# A nanobody interface on Trichuris major sperm protein

## The starting interface

The starting design was a 120-residue nanobody whose CDR3 loop lay alongside a strand of the target, major sperm protein from Trichuris. All structures were generated by models, and the binding effects were predicted from them rather than measured.

Target sequence, possibly one domain of the protein: MAAQDEVKTQPDKRFSFNAPYSKDQVYAIRLTDDGPKPVMWTIQSTAPDRIKFSAENGYLPPTESTNVTVTLNPFEFKDGLNDRFNIEWINVPDDGPKAFDMEYMQKCDVIKKKVITIHYNL

Starting nanobody: QVKLQQSGGGLVQPGGSLRLSCAASESVTNVEQMGWYRQAPGNQRELVATIAGDGITNYADSVKGRFTISRDNAKNTVYLQMNNLEPGDTAVYYCNLELLVSDTEIDLYWGQGTQVTVSS

The predicted pose of the binder on its target:
């Protein structure tokens, strides 16, 4: 049985920003709970000084989606950046929280993680 | 099913040393990364050190030159050697294990935490 991905993302594997990098750029990443249980989720990047999210965490009932706005602030681009989005989540049991709860999530032994690579188009 | 069992830790004077251990309950083959994080009361959990599946290490600036991460594959164990400890190193230390389950999906496991207290 192959690994199952309860949180689906659009884009799936790679998120692209476009030159020039002298002004704010605004995009979105769409998160979908594709499993039978609610999820609580977080999103972070490896470049928090220049990449901002409209929400860094949330709670998704089964089959629901949310769009997270991604803002890239101006920065001095240089070649060789290796940035990523990290999306983490857990399935929430029936007797669990009904909203995002960081302390609950931190007590879980196993957390699912999805990595989306960031591509800077020239 | 993989469990991480931490050992080591305790109370030490400034300038002292401790070695933390974190053993996986079974052999693991798809290791993306192992690492150590720490959390002081009232603070967020912060990265201390990582060692990738290929052996490349990374350290937080605050611990460079004082801490060394290493791994013993035969024992499925990661270590954190902590030298020249300072009161600012006081925290609960957590190991983690990232197992690659598909080309973009990782299962992230955490140990139970161990207290390190540096106090004169």
């Amino acid at each position: 049985m192959a690994a199952q991905d309860e949180v689906k993302t659009q884009p799936d594997k790679r998120f692209s920003f476009n030159a020039p990098y002298s002004k704010d750029q605004v995009y979105a990443i769409r998160l979908t709970d594709d499993g039978p249980k609610p999820v609580m989720w977080t999103i972070q990047s490896t470049a928090p000084d220049r990449i901002k999210f409209s929400a860094e965490n949330g709670y998704l009932p089964p089959t629901e989606s949310t769009n997270v706005t991604v803002t890239l602030n101006p920065f001095e681009f240089k070649d060789g950046l290796n940035d990523r989005f990290n999306i983490e989540w857990i399935n929430v049991p029936d007797d669990g929280p009904k909203a995002f709860d960081m302390e609950y999530m931190q007590k879980c032994d196993v957390i699912k993680k999805k990595v989306i690579t960031i591509h800077y188009n020239l | 099913q993989v469990k991480l069992q931490q050992s080591g830790g305790g109370l030490v004077q400034p300038g002292g040393s401790l070695r933390l251990s974190c053993a996986a309950s079974e052999s693991v083959t798809n290791v993306e990364q192992m690492g150590w994080y720490r959390q002081a009361p009232g603070n967020q959990r912060e990265l201390v050190a990582t060692i990738a599946g290929d052996g490349i290490t990374n350290y937080a600036d605050s611990v460079k030159g004082r801490f060394t991460i290493s791994r013993d594959n035969a024992k499925n164990t990661v270590y954190l050697q902590m030298n020249n400890l300072e009161p600012g190193d006081t925290a609960v230390y957590y190991c983690n294990l990232e197992l690659l389950v598909s080309d973009t999906e990782i299962d992230l496991y955490w140990g139970q935490g161990t207290q390190v207290t540096v106090s004169s």

Numbering runs sequentially along each chain and follows no antibody scheme.

Backbone hydrogen bonds joined binder Thr104, Ile106, Leu108 and framework Trp110 to target Val115, Lys113, Ile111 and Asp109, respectively, in the alternating pattern of paired strands. Salt bridges linked binder Glu98, Asp103, Asp107 and framework Lys3 to target Lys113, Lys13, Lys112 and Asp109, in that order. Binder Val101 touched target Ala3, binder Tyr109 rested against target Val110, and binder Glu105 lay beside the similarly charged target Asp5.

## CDR3 along the target strand

Trial 1 changed binder glutamate 98 to phenylalanine and glutamate 105 to asparagine. Predicted affinity fell far below that of the starting design. Glu98 had paired with target Lys113 and Glu105 had touched target Asp5, but the variant could not be placed reliably. Phenylalanine cannot balance a lysine's charge, which may have mattered, although the two substitutions were not separated.

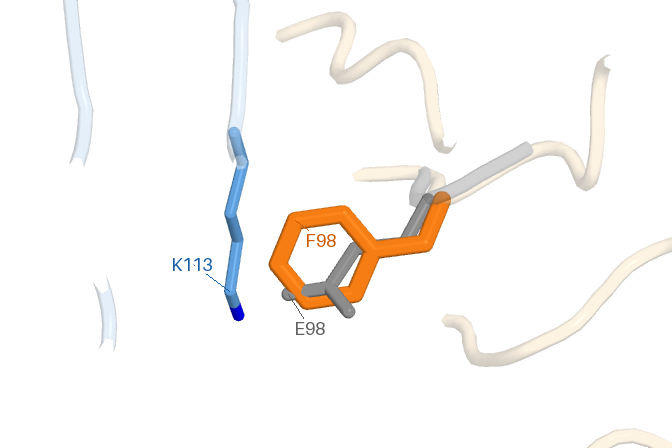
Glutamate 98 to phenylalanine near target Lys113, overlaid on the earlier pose, with the old side chain gray, the new one orange and target residues blue. The close-ups each come from a single predicted structure, whose polar contacts are dashed; a bond that most other predictions lack is treated as absent in the text.

Trial 2 combined binder aspartate 103 to tyrosine with tyrosine 109 to asparagine, and gave a large predicted loss. No dependable binding pose emerged. The substitutions removed both the acid that had paired with target Lys13 and the ring that had covered target Val110, so either could have been responsible.

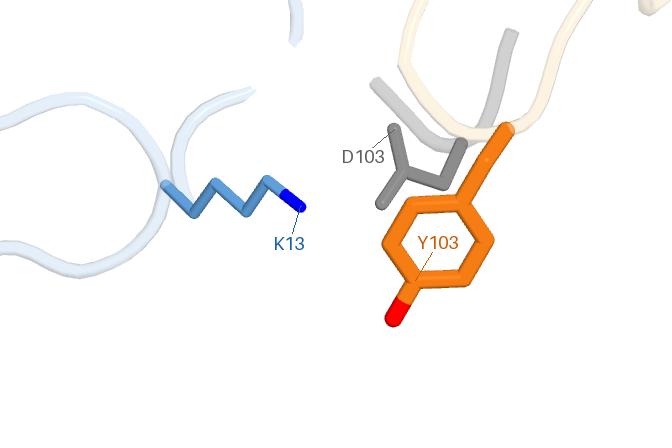
Aspartate 103 to tyrosine near target Lys13, overlaid on the earlier pose.

Trial 3 changed binder leucine 108 to serine. The variant was a better predicted binder and became the running best, carrying Ser108 forward. Like leucine, serine touched target Ile111 and shared a backbone hydrogen bond with it. A large hydrophobic side chain was apparently unnecessary here, but the unchanged contacts did not explain the gain.

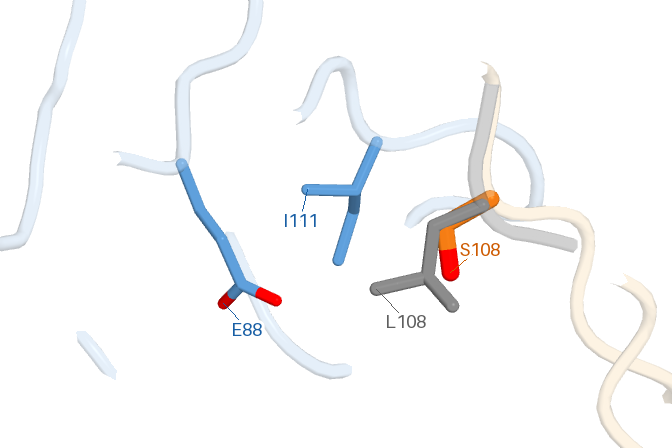
Leucine 108 to serine, with target Glu88 and Ile111.

In trial 4, binder aspartate 103 went to glycine and threonine 104 to isoleucine. Against the new running best, the predicted effect was strongly negative. Both original residues had contacted target Lys13, and Thr104 had bonded to the backbone of target Val115; the variant's placement was uncertain. Lost charge, a looser backbone or added hydrophobic bulk could each have contributed.

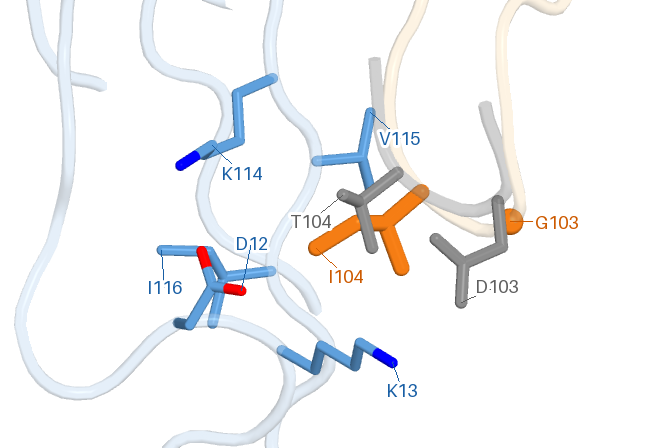
Threonine 104 to isoleucine and aspartate 103 to glycine, with target Asp12, Lys13, Lys114, Val115 and Ile116.

Trial 5 changed binder isoleucine 106 to aspartate and tyrosine 109 to phenylalanine, producing a much poorer predicted binder. Ile106 had lain against target Lys113 and bonded to its backbone, while Tyr109 had met target Val110. No reliable pose remained. Aspartate favors strands much less than isoleucine does and may have disturbed the pairing, though its effect was not isolated.

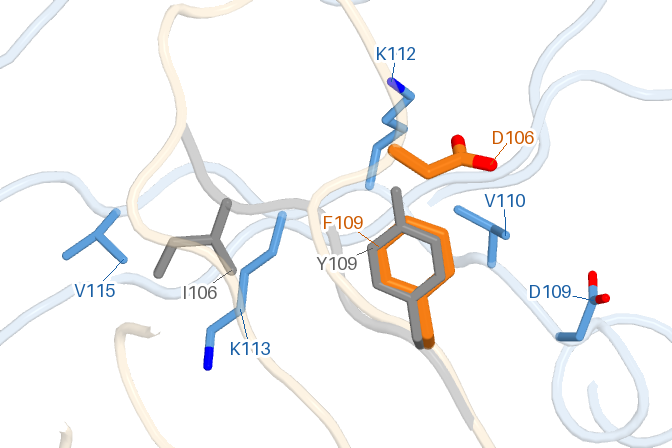
Isoleucine 106 to aspartate and tyrosine 109 to phenylalanine, overlaid on the earlier pose, with target Val110, Lys113 and nearby residues.

Trial 6 made one binder substitution, aspartate 107 to glycine. Predicted affinity fell sharply. Asp107 had leaned on target Lys112 and formed a salt bridge with it, whereas the variant had no trustworthy placement. Beyond removing those contacts, glycine frees the backbone, and flexibility in the middle of the paired segment was a plausible cause.

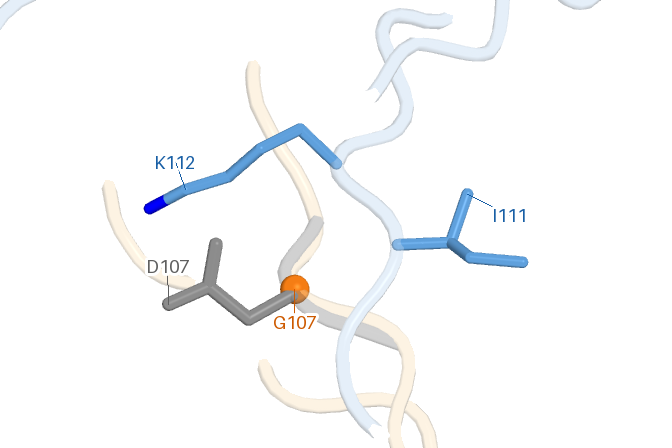
Aspartate 107 to glycine, overlaid on the earlier pose, with target Ile111 and Lys112.

## The target's N-terminus and the neighboring strand

Trial 7 paired binder aspartate 103 to glutamine with glutamate 105 to arginine. The result was a predicted loss. Where Glu105 had sat near the acidic target Asp5 and Glu6, Arg105 formed a salt bridge with Asp5 and touched target Trp89. However, it also brought positive charge close to target Lys112, which lost its bridge to binder Asp107, and Gln103 only grazed target Lys13. The new charge pair seemed not to repay those given up.

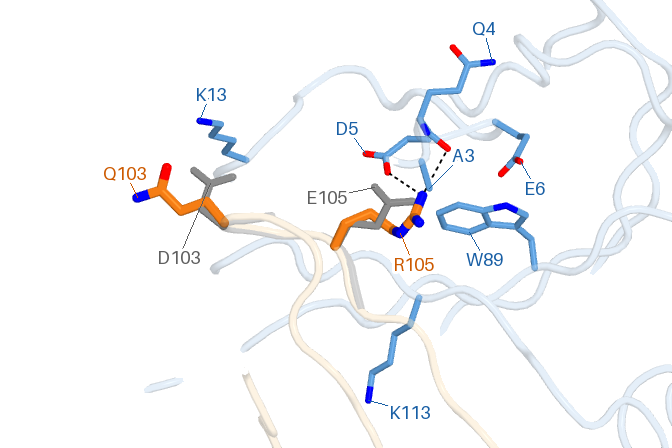
Glutamate 105 to arginine and aspartate 103 to glutamine, with target residues including Asp5, Glu6, Lys13 and Trp89.

Trial 8 changed binder valine 101 to tryptophan and tyrosine 109 to phenylalanine, and the predicted effect was negative. Val101 had no consistent target contact in the running best, while Trp101 reached target Ala2 and Ala3. Phe109 kept the contact with target Val110 despite lacking the hydroxyl. These contacts offered no clear reason for the loss.

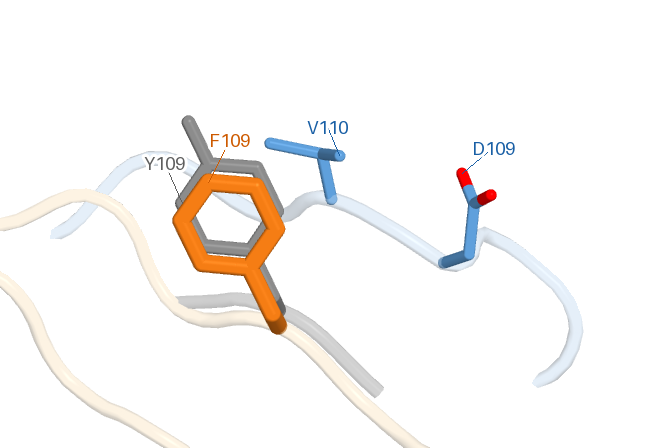
Tyrosine 109 to phenylalanine, with target Asp109 and Val110.

Trial 9 shortened binder glutamate 105 to aspartate. Predicted affinity was essentially unchanged, and the running best stayed. Asp105 no longer rested against target Asp5, though its negative charge remained nearby, suggesting that this packing contributed little on balance.

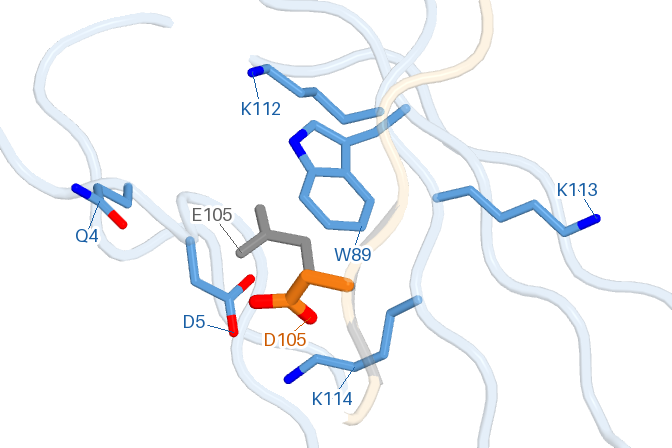
Glutamate 105 to aspartate, with target Gln4, Asp5, Trp89 and Lys112 through Lys114.

Trial 10 changed binder isoleucine 106 to serine. A large predicted loss followed. The variant could not be positioned with confidence, whereas Ile106 had both packed against target Lys113 and bonded to its backbone. Serine can make the same backbone bond, so the branched hydrophobic side chain probably mattered, by covering the lysine's aliphatic stem or keeping the segment extended.

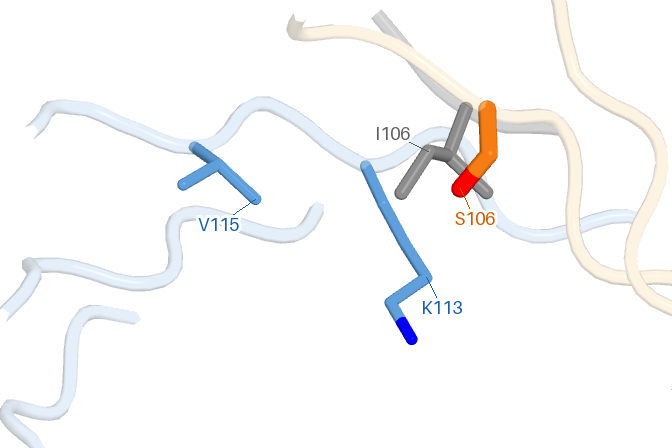
Isoleucine 106 to serine, with target Lys113 and Val115.

Trial 11 took binder glutamate 105 to glutamine, with a roughly neutral predicted effect, and the substitution was not kept. Gln105 still touched target Asp5, added contact with target Trp89 and removed the like charge near Asp5 and Glu6. Relieving that repulsion appeared insufficient by itself.

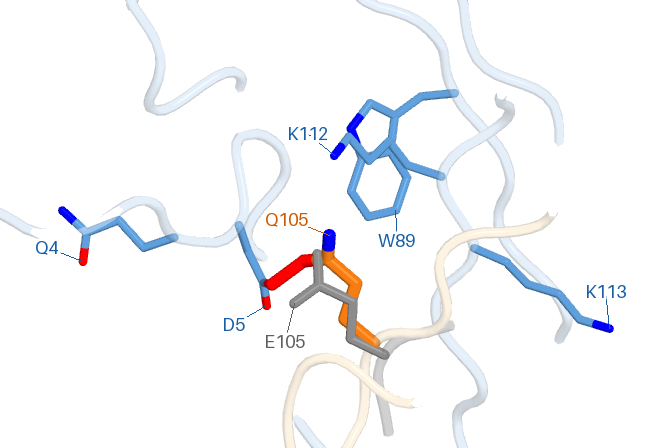
Glutamate 105 to glutamine, with target Gln4, Asp5, Trp89, Lys112 and Lys113.

## The paired backbone and surrounding lysines

Trial 12 changed binder serine 108 to glycine and tyrosine 109 to phenylalanine. This was a far poorer predicted binder. The original residues had contacted target Ile111 and Val110, respectively, but the variant gave no credible pose. Because Phe109 had been compatible with a pose in trial 8, glycine's flexibility was the likelier cause, though it was not tested alone.

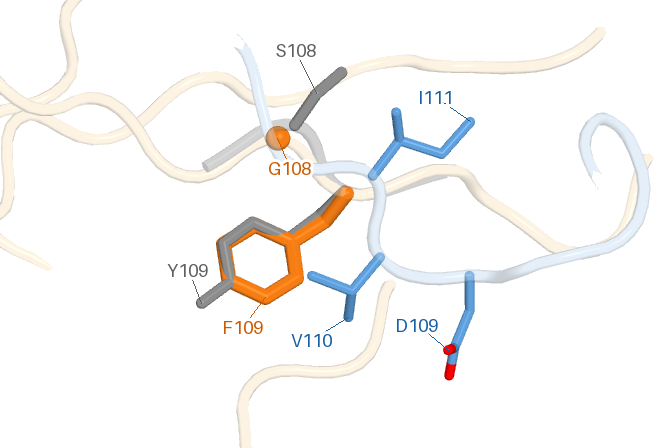
Serine 108 to glycine and tyrosine 109 to phenylalanine, overlaid on the earlier pose, with target Asp109, Val110 and Ile111.

In trial 13, binder threonine 104 went to phenylalanine, and predicted affinity fell. Phe104 retained the contact with target Lys13 and the backbone bond to target Val115, while binder Gln1 newly touched target Val110. The salt bridge between binder Asp103 and Lys13 disappeared, however, suggesting that the bulky ring disturbed its neighbor's charge pairing.

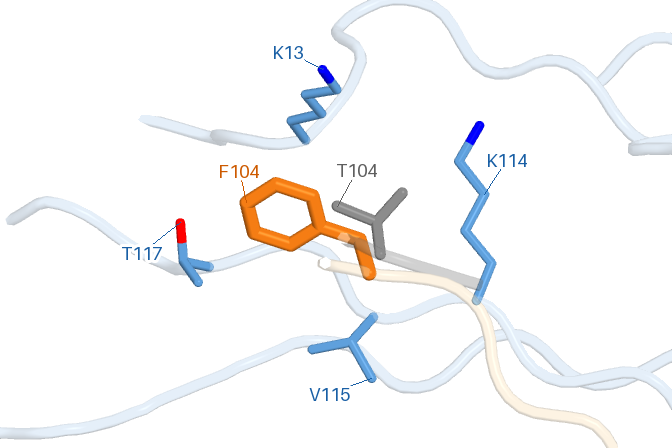
Threonine 104 to phenylalanine, with target Lys13, Lys114, Val115 and Thr117.

Trial 14 changed binder glutamate 98 to tryptophan. The predicted effect was strongly negative. Glu98 had formed a salt bridge with target Lys113, and the variant had no reliable placement. As with phenylalanine in trial 1, an aromatic ring had replaced the acid, so lost charge, added bulk or both may have been at fault.

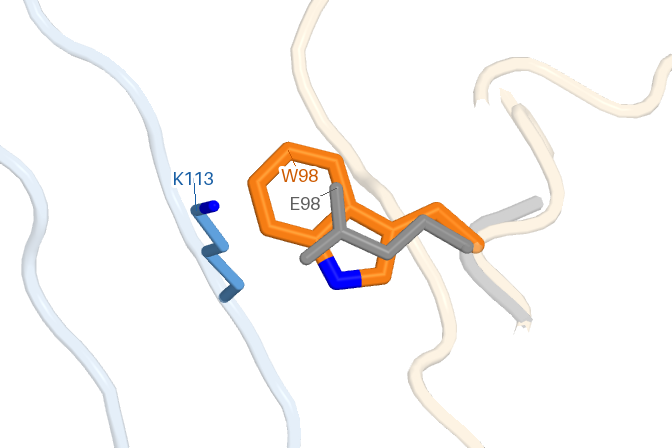
Glutamate 98 to tryptophan near target Lys113, overlaid on the earlier pose.

Trial 15 combined binder glutamate 105 to histidine with aspartate 107 to leucine. Predicted affinity rose greatly, and the variant became the running best. His105 replaced the like-charge approach with a hydrogen bond to target Asp5, and lay against both Asp5 and target Lys114. Leu107 gave up the salt bridge and only brushed target Val110, Ile111 and Lys112. Histidine may have suited the acidic patch, and leucine may have favored a strand conformation, but neither substitution was tested alone.

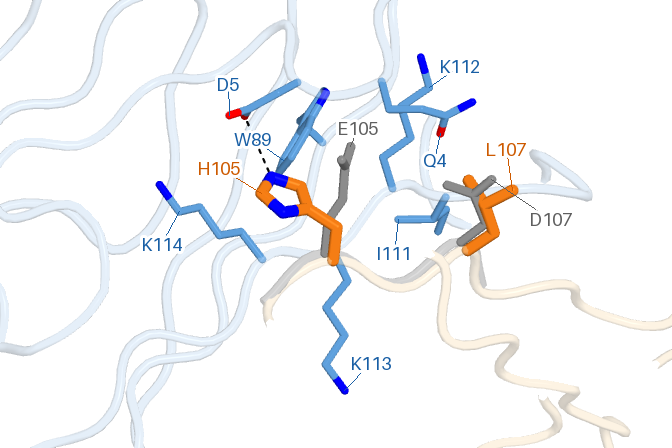
Glutamate 105 to histidine and aspartate 107 to leucine, with target residues including Asp5, Ile111, Lys112 and Lys114.

## The interface as a whole

The overall best design came from trial 15 and carried His105, Leu107 and Ser108. It was a far better predicted binder than the start, with a modelled interface of moderate confidence.

Final nanobody: QVKLQQSGGGLVQPGGSLRLSCAASESVTNVEQMGWYRQAPGNQRELVATIAGDGITNYADSVKGRFTISRDNAKNTVYLQMNNLEPGDTAVYYCNLELLVSDTHILSYWGQGTQVTVSS

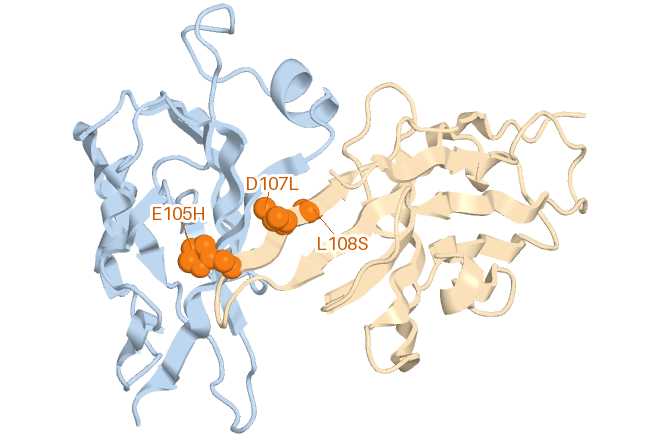
The final complex, with the target pale blue, the binder pale orange and side chains that differ from the start as orange spheres.

The predictions favored a binder that paired its backbone with target residues 109 to 115 through positions 104, 106, 108 and 110. Along that segment they preferred compact threonine at 104, branched hydrophobic isoleucine at 106 and small serine at 108. They also favored acids at binder positions 98 and 103, facing target Lys113 and Lys13, and Tyr109 against target Val110, although 103 and 109 were only changed alongside other positions. Binder Lys3 and Trp110 held target Asp109 but were never varied.

Near target Asp5 and Lys112, the favored combination was hydrogen-bonding histidine at binder position 105 with leucine at 107, where the salt bridge was dispensable in that pairing. The predictions argued against glycine within the paired segment, small polar residues at 106, and aromatic bulk at 98 or 104.